A binder for this site had to solve two chemical problems at once. The target, the DNA/RNA-binding protein Alba-like domain-containing protein from Blepharisma stoltei, presented a helix and neighboring strands where greasy side chains lay beside charged ones. Covering the first kind meant shutting out water, while the second kind still needed water or a polar partner.

The target sequence: MESEDNTIKVSAKSNPGSYIFEGKEKLKSKGSVAFHAIGGSIVNAVRASERLIDLGYATLTKFETSCIDEKDFNGQPRKVYKVVLQLARTPDFDSIYDEFEKKRATKN

The starting design, a 64-residue minibinder with two helices: MDYDEDDEEWNKFMSSFDGILNSMLNSFLSALSSSGSSDAEEAFRAFIRRLFALIRFLRRLFRQ

Backbone model:
Amino acid sequence: MESEDNTIKVSAKSNPGSYIFEGKEKLKSKGSVAFHAIGGSIVNAVRASERLIDLGYATLTKFETSCIDEKDFNGQPRKVYKVVLQLARTPDFDSIYDEFEKKRATKN
Amino acid sequence: MDYDEDDEEWNKFMSSFDGILNSMLNSFLSALSSSGSSDAEEAFRAFIRRLFALIRFLRRLFRQ
């Protein structure tokens, strides 16, 4: 695997369901997932993280914040706040994941 | 996609709050940028923790 294997960059425009799915797949393949979000994407990252935790797939293991110096379209400096939410799979992950896969298979 | 019907209804419910949640976040971040306080990072972390708690609270209301 290449660098940033467990990383998902969150967009404000994508629906949370796709991040929940991508997060589950990272948890399964890597054991952890790290949602990276800036500005308006932060709410989506928190929503996806909260859902994975609520379903029993994961716990929050790292919570990092930072401030990035950027320039707006006029060239004026501004600060952009970033969050990284890292989750690790729970001991129950496999059983919950397998039950979900059974439901998905029966819908076909 | 790969999420159940509760997620679809939950996402509809939450979409009515997305504008408010993003407005709260943006106002908070603007205040942080203006303050220049050494406590800015801890305040931001506390705000994100409260956002988690708020979303959990809304989920509990949704399930009632």

All structures and outcomes here were computed, and none was measured at the bench.

The binder's first helix lay along the target's Ile42, Val43 and Arg47. Its second ran from the target's strand residues Phe63, Thr65 and Tyr81 across Val46 to Glu50 and Asp54.

For the first mutant, Y3K with I55V, the predicted binding verdict was neutral. Position 3, in the binder's N-terminal loop, only grazed the target's Phe100 either way. In the second helix, Ile55 had leaned on the target's Val46, Arg47 and Glu50, while the shorter valine kept just Glu50, apparently an affordable loss. The starting design remained the running best.

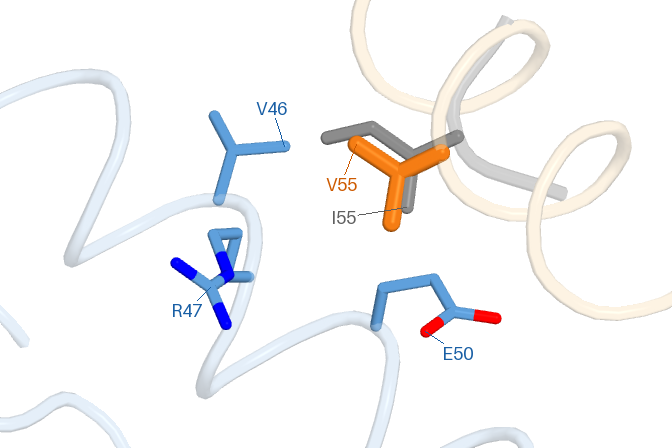
I55V beside the target's Val46, Arg47 and Glu50, with the old side chain gray, the new one orange and target residues blue. These views use one predicted model apiece and draw its polar contacts as dashes; the description keeps to bonds found in a majority of the models.

With M1S and W10Y, predicted affinity rose, and both were carried forward. Neither residue at position 1 held a steady contact. In the first helix, however, Tyr10 settled against the target's Arg51, where tryptophan had found no lasting partner. Aromatic rings suit arginine's flat, charged end. The binder's Ser15 also gained a hydrogen bond to Arg47, and its Arg59 moved clear of the like-charged Arg51.

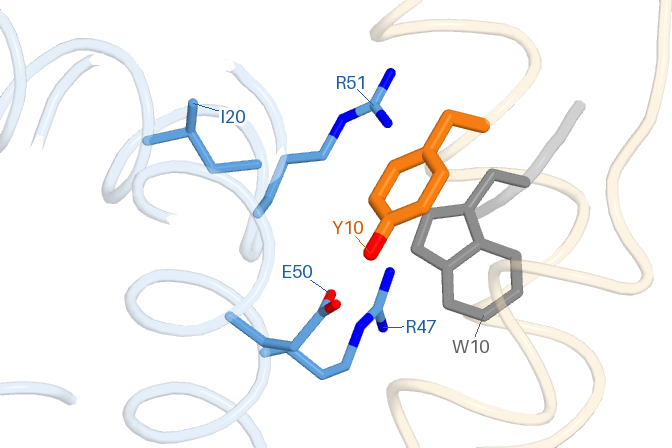
W10Y near the target's Ile20, Arg47, Glu50 and Arg51.

Next came N22F, E41T and F52L, which hurt predicted binding and were dropped. The binder's Phe52 had spanned the target's Val46, Ser49, Glu50 and Leu85, but leucine reached only Val46. Thr41 lost glutamate's hydrogen bond to the target's Thr65, and the pose shifted. Phe22 added contact with the target's Gly40, evidently too little to compensate.

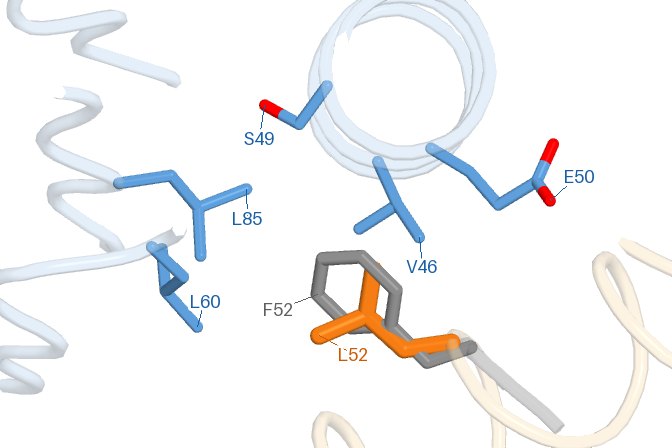
F52L with the target's Val46, Ser49, Glu50 and Leu85.

For D2W with L51W, the predicted verdict was strongly unfavorable. Trp2 lost even aspartate's faint touch on the target. The binder's Leu51 had rested on the target's Val46, and tryptophan spread onto Ile42 and Val43 too. Meanwhile, the binder's Phe44 and Arg59 lost packing, so the big ring may have disturbed the second helix's seating.

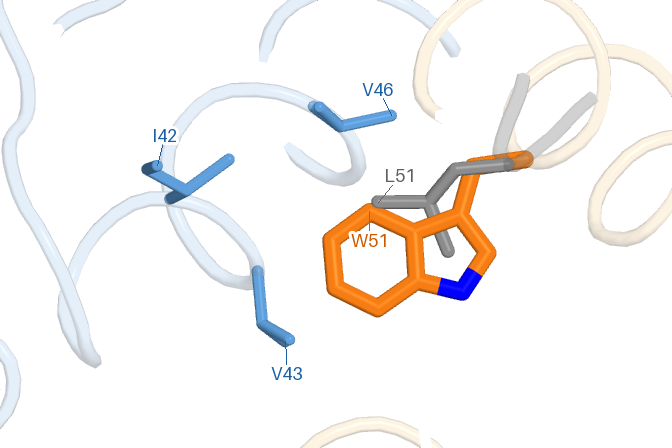
L51W against the target's Ile42, Val43 and Val46.

When the binder carried D7M, D18W and L51Y, expected affinity fell sharply, and no reliable pose emerged. Its Asp7 and Asp18 had formed salt bridges with the target's Arg51 and Arg47, which uncharged replacements could not do. Position 51 again received a bulky ring in place of the leucine on Val46. Any of these could have contributed.

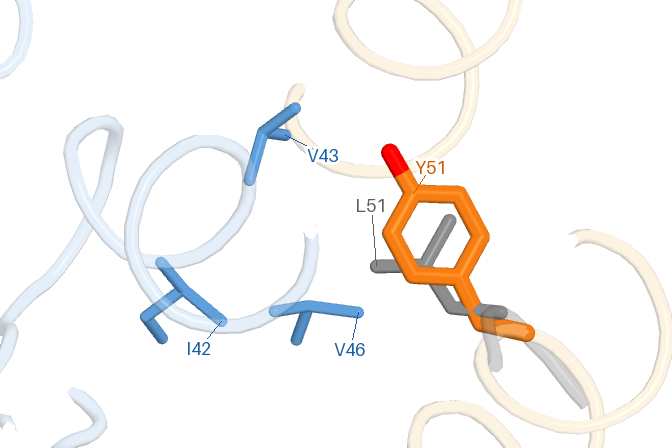
L51Y and the target's Ile42, Val43 and Val46.

E5L and S15G left predicted binding about the same. Both sat in the binder's first helix, where Leu5 gave up a salt bridge to the target's Lys107 and Gly15 gave up the hydrogen bond to Arg47. Neither link seemed essential, perhaps because water competes well for exposed polar groups. The running best stood.

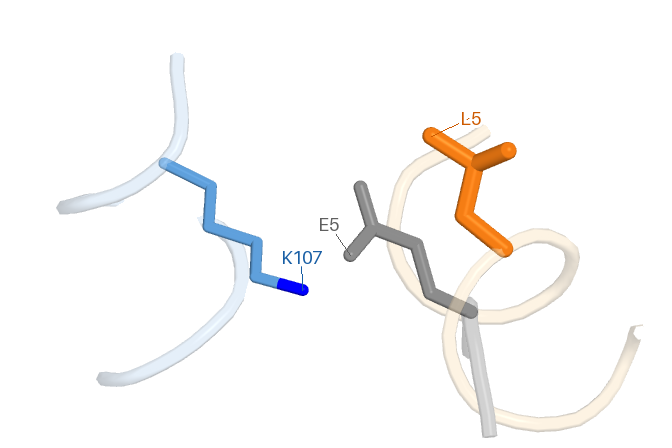
E5L near the target's Lys107.

The predicted verdict on E5Q, M14D and R45K was unfavorable. The binder's Asp14 made a salt bridge to the target's Arg47, which methionine had only brushed, but Ser15 lost its bond there and Gln5 let go of Lys107. In the second helix, Lys45 still lay on the target's Phe63 and Thr65, yet lacked arginine's hydrogen bond to the Phe63 backbone.

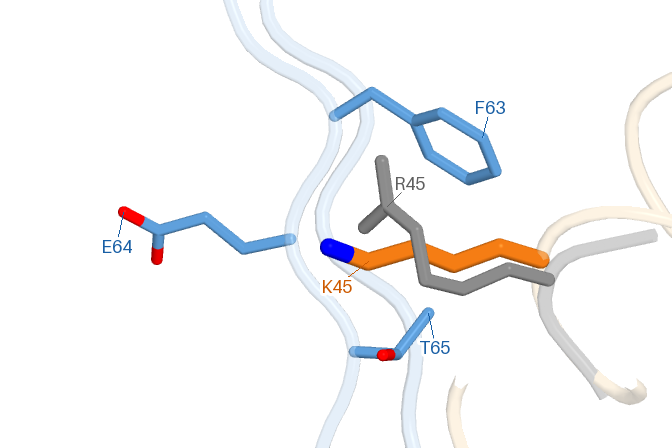
R45K beside the target's Phe63, Glu64 and Thr65.

Then came N22I, F44E and I48Q, which badly hurt predicted binding and left no trustworthy pose. The binder's Asn22 had touched the target's Val43, Phe44 had nestled among Ile42, Thr65, Tyr81 and Lys82, and Ile48 had covered Phe63. Burying a charge and an amide on that largely greasy surface would be costly, a likely reason for the collapse.

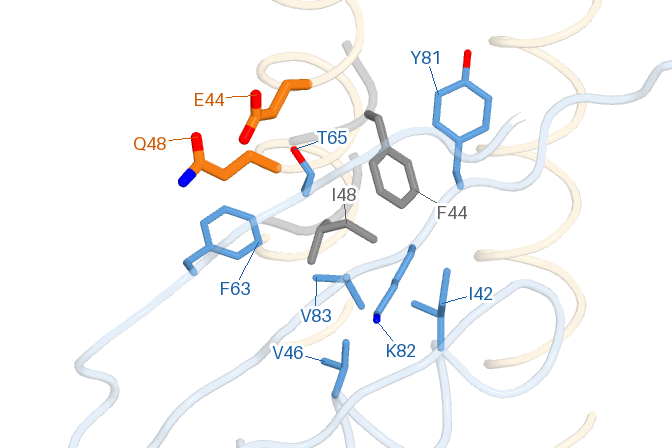
F44E and I48Q laid onto the earlier pose, with the target's Ile42, Phe63, Thr65 and Tyr81.

With D2R, E5D and L25V, expected affinity rose, making this the running best. The contacts explained little. The binder's Arg2 skimmed the target's Phe100 and Arg104 as aspartate had, Asp5 lost the bridge to Lys107, and Val25, like leucine, lightly touched the area around Ile42. The clearest gain lay elsewhere, with the binder's Ala40 meeting the target's Tyr81.

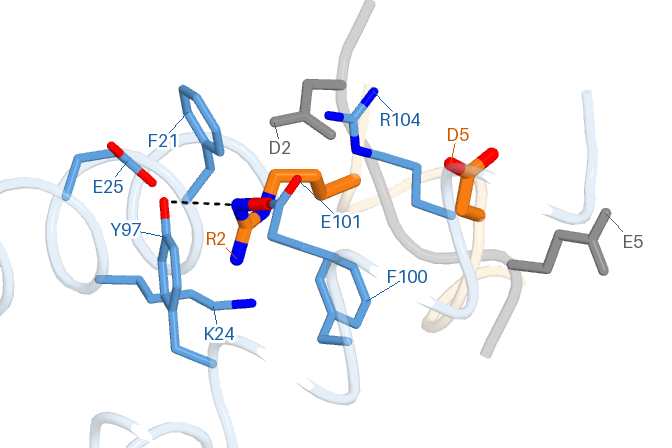
D2R and E5D near the target's Phe21, Lys24, Phe100 and Arg104.

N11M and F44A made little difference to predicted binding and were not kept. The binder's Met11 touched the target's Pro16, whereas asparagine had grazed Arg47. Ala44 abandoned phenylalanine's broad patch around Ile42 and Tyr81 and met only Phe63. The pose shifted, and new contacts, including a salt bridge from the binder's Asp5 to Arg51, may have offset the loss.

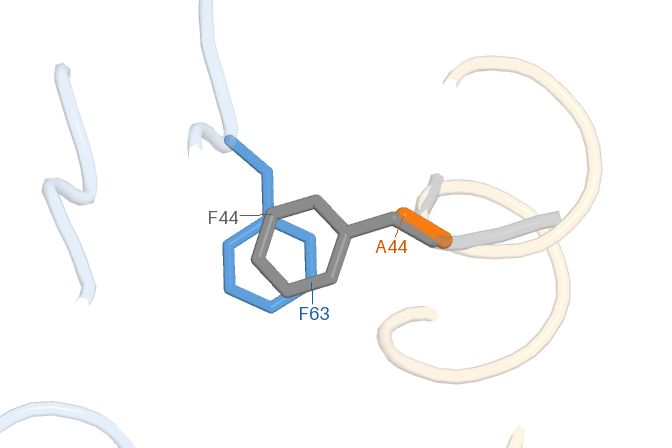
F44A by the target's Phe63, with the old binder laid onto the new pose.

For L32V, A40F and R56H, the predicted verdict was heavily unfavorable. The binder's Val32 kept leucine's contact with the target's Tyr81, Phe40 reached beyond Tyr81 to Ser66 and Cys67, and His56 added a hydrogen bond to Glu50. Those contacts hardly explained the result, though the large ring may have crowded the strands, and the binder's Arg59 again approached the target's Arg51.

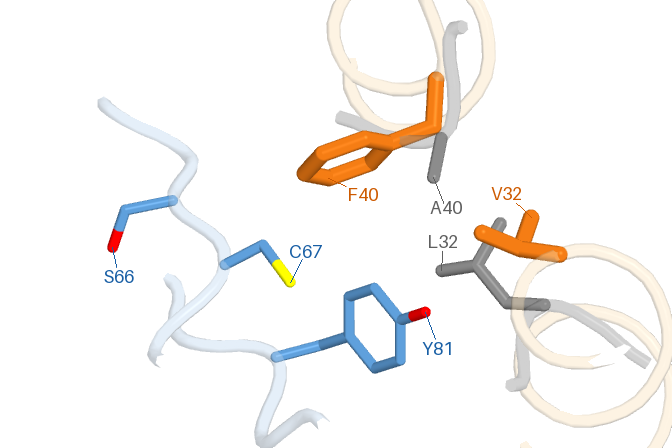
A40F and L32V around the target's Ser66, Cys67 and Tyr81.

Given Y10F, M14I and E41D, the binder's expected affinity fell. Phe10, lacking tyrosine's hydroxyl, lost the target's Arg51, although Ile14 sat more firmly on Arg47 than methionine had. The shorter Asp41 kept its hydrogen bond to the target's Thr65 but no longer reached the Ser66 backbone. Once more, the binder's Arg59 drew near Arg51, suggesting some repulsion.

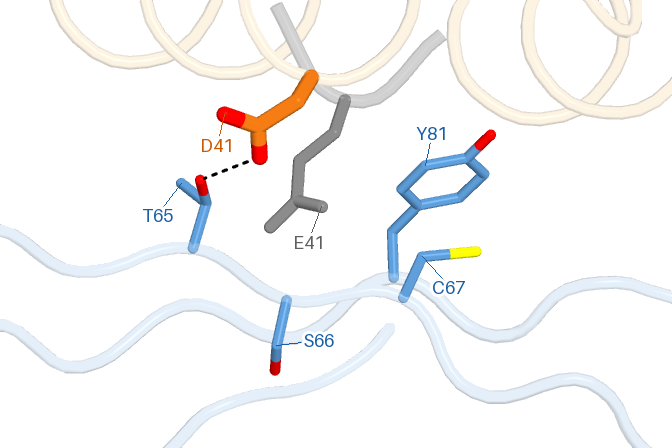
E41D with the target's Thr65, Ser66, Cys67 and Tyr81.

The next mutant, D7I, M14W and F44L, hurt predicted binding. The binder's Ile7 traded a salt bridge with the target's Arg51 for contact with Gly17 and Ser18, and Trp14 lay against Arg47. Leu44 retained only Thr65 and Tyr81 from phenylalanine's patch. Since alanine had been tolerated there, lost bulk was an incomplete explanation. This shifted pose also cost the binder's Arg45 its backbone bond and pulled Ile55 off Val46.

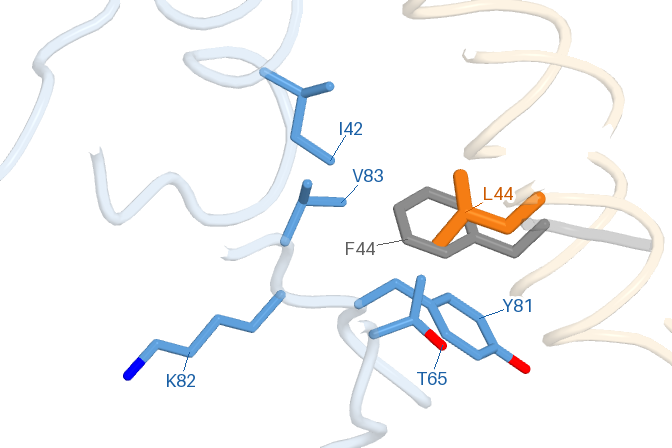
F44L among the target's Ile42, Thr65, Tyr81, Lys82 and Val83.

Looking at L51H, F52Y and I55L, the predicted verdict was very unfavorable. All sat in the binder's second helix. His51 put a polar ring on the target's Val46, Tyr52 gained a hydrogen bond to Ser49 but lost Ile53, and Leu55 kept only Glu50. Valine at 55 had shed the same contacts without evident harm, so suspicion fell more on the polar groups brought onto greasy surface.

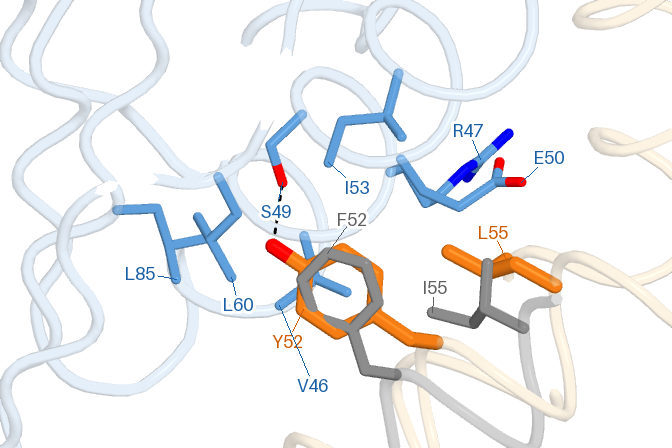
F52Y and I55L by the target's Val46, Ser49, Glu50 and Ile53.

With D4T, D6E and D7E, predicted affinity rose, and this became the running best. The binder's N-terminal end rearranged around the target's Phe100. Thr4, where aspartate had lacked a partner, now lay on that ring, as did Glu7, which gave up the bridge to Arg51, while Glu6 left the ring. New hydrogen bonds, from the binder's Ser1 backbone to Arg104 and from Tyr3 to the Gly17 backbone, plausibly helped anchor it.

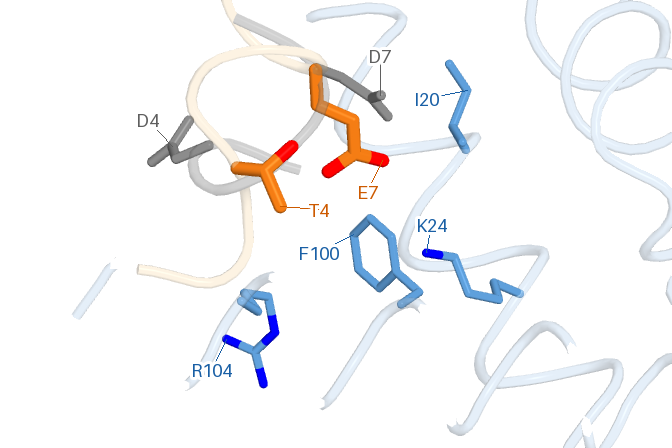
D4T and D7E near the target's Lys24, Phe100 and Arg104, with the old binder laid onto the new pose.

E41A and I48V left predicted binding roughly unchanged and were set aside. By now the binder's Glu41 only skimmed the target's strands, so alanine had little to lose. Val48 still covered the target's Phe63, suggesting that a smaller greasy side chain sufficed. The binder's Glu7 swapped Phe100 for a salt bridge with Arg51.

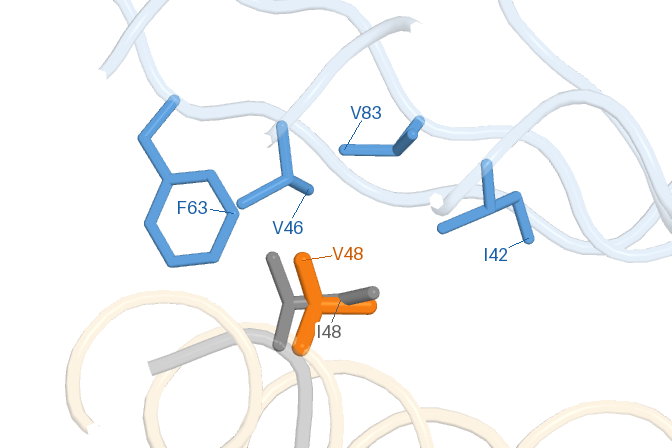
I48V with the target's Ile42, Val46, Phe63 and Val83.

For N11Q, E41P and I48V, the predicted verdict was neutral, and the running best stayed. The binder's Gln11 turned asparagine's passing contact with the target's Arg47 into a hydrogen bond, with no net benefit for the mutant. Pro41 only grazed Thr65, Val48 again held Phe63, and the binder's Glu7 made the same swap.

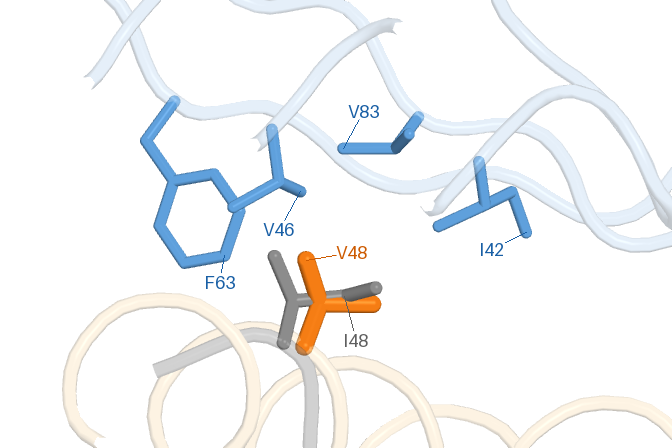
I48V amid the target's Ile42, Val46, Phe63 and Val83.

The best design overall combined M1S, D2R, D4T, E5D, D6E, D7E, W10Y and L25V. It was predicted to bind far better than the start, with a confidently modelled interface.

Its sequence: SRYTDEEEEYNKFMSSFDGILNSMVNSFLSALSSSGSSDAEEAFRAFIRRLFALIRFLRRLFRQ

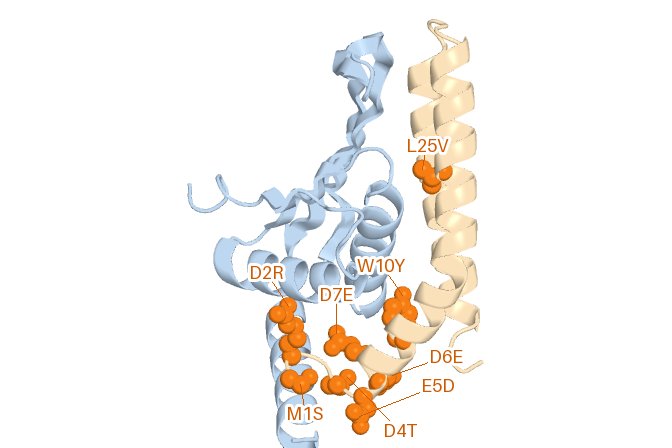
The final complex, with the target pale blue, the binder pale orange and side chains that differ from the start as orange spheres.

Because mutations came in groups, the lessons were inferences. The predictions favored a greasy second helix, with the binder's Leu51 on the target's Val46, Phe52 reaching Ile53 and Leu85, and isoleucine or valine at 48 on Phe63. Phe44 covered the patch around Ile42 and Tyr81, though a shifted pose managed without it. At the edges, the favored designs kept Arg45 on the target's Phe63 backbone, Asp18 paired with Arg47, and Arg59 paired with Glu50 and Asp54.

The gains came with changes in the binder's N-terminal loop and first helix, leaving Tyr10 against the target's Arg51, Thr4 and Glu7 on Phe100, and a compact Val25 on Ile42. Positions 11 and 41 looked forgiving. The predictions argued against rings at 51, a bulky residue at 40, polar groups at 44, 48 and 52, and letting the binder's Arg59 drift toward the target's Arg51.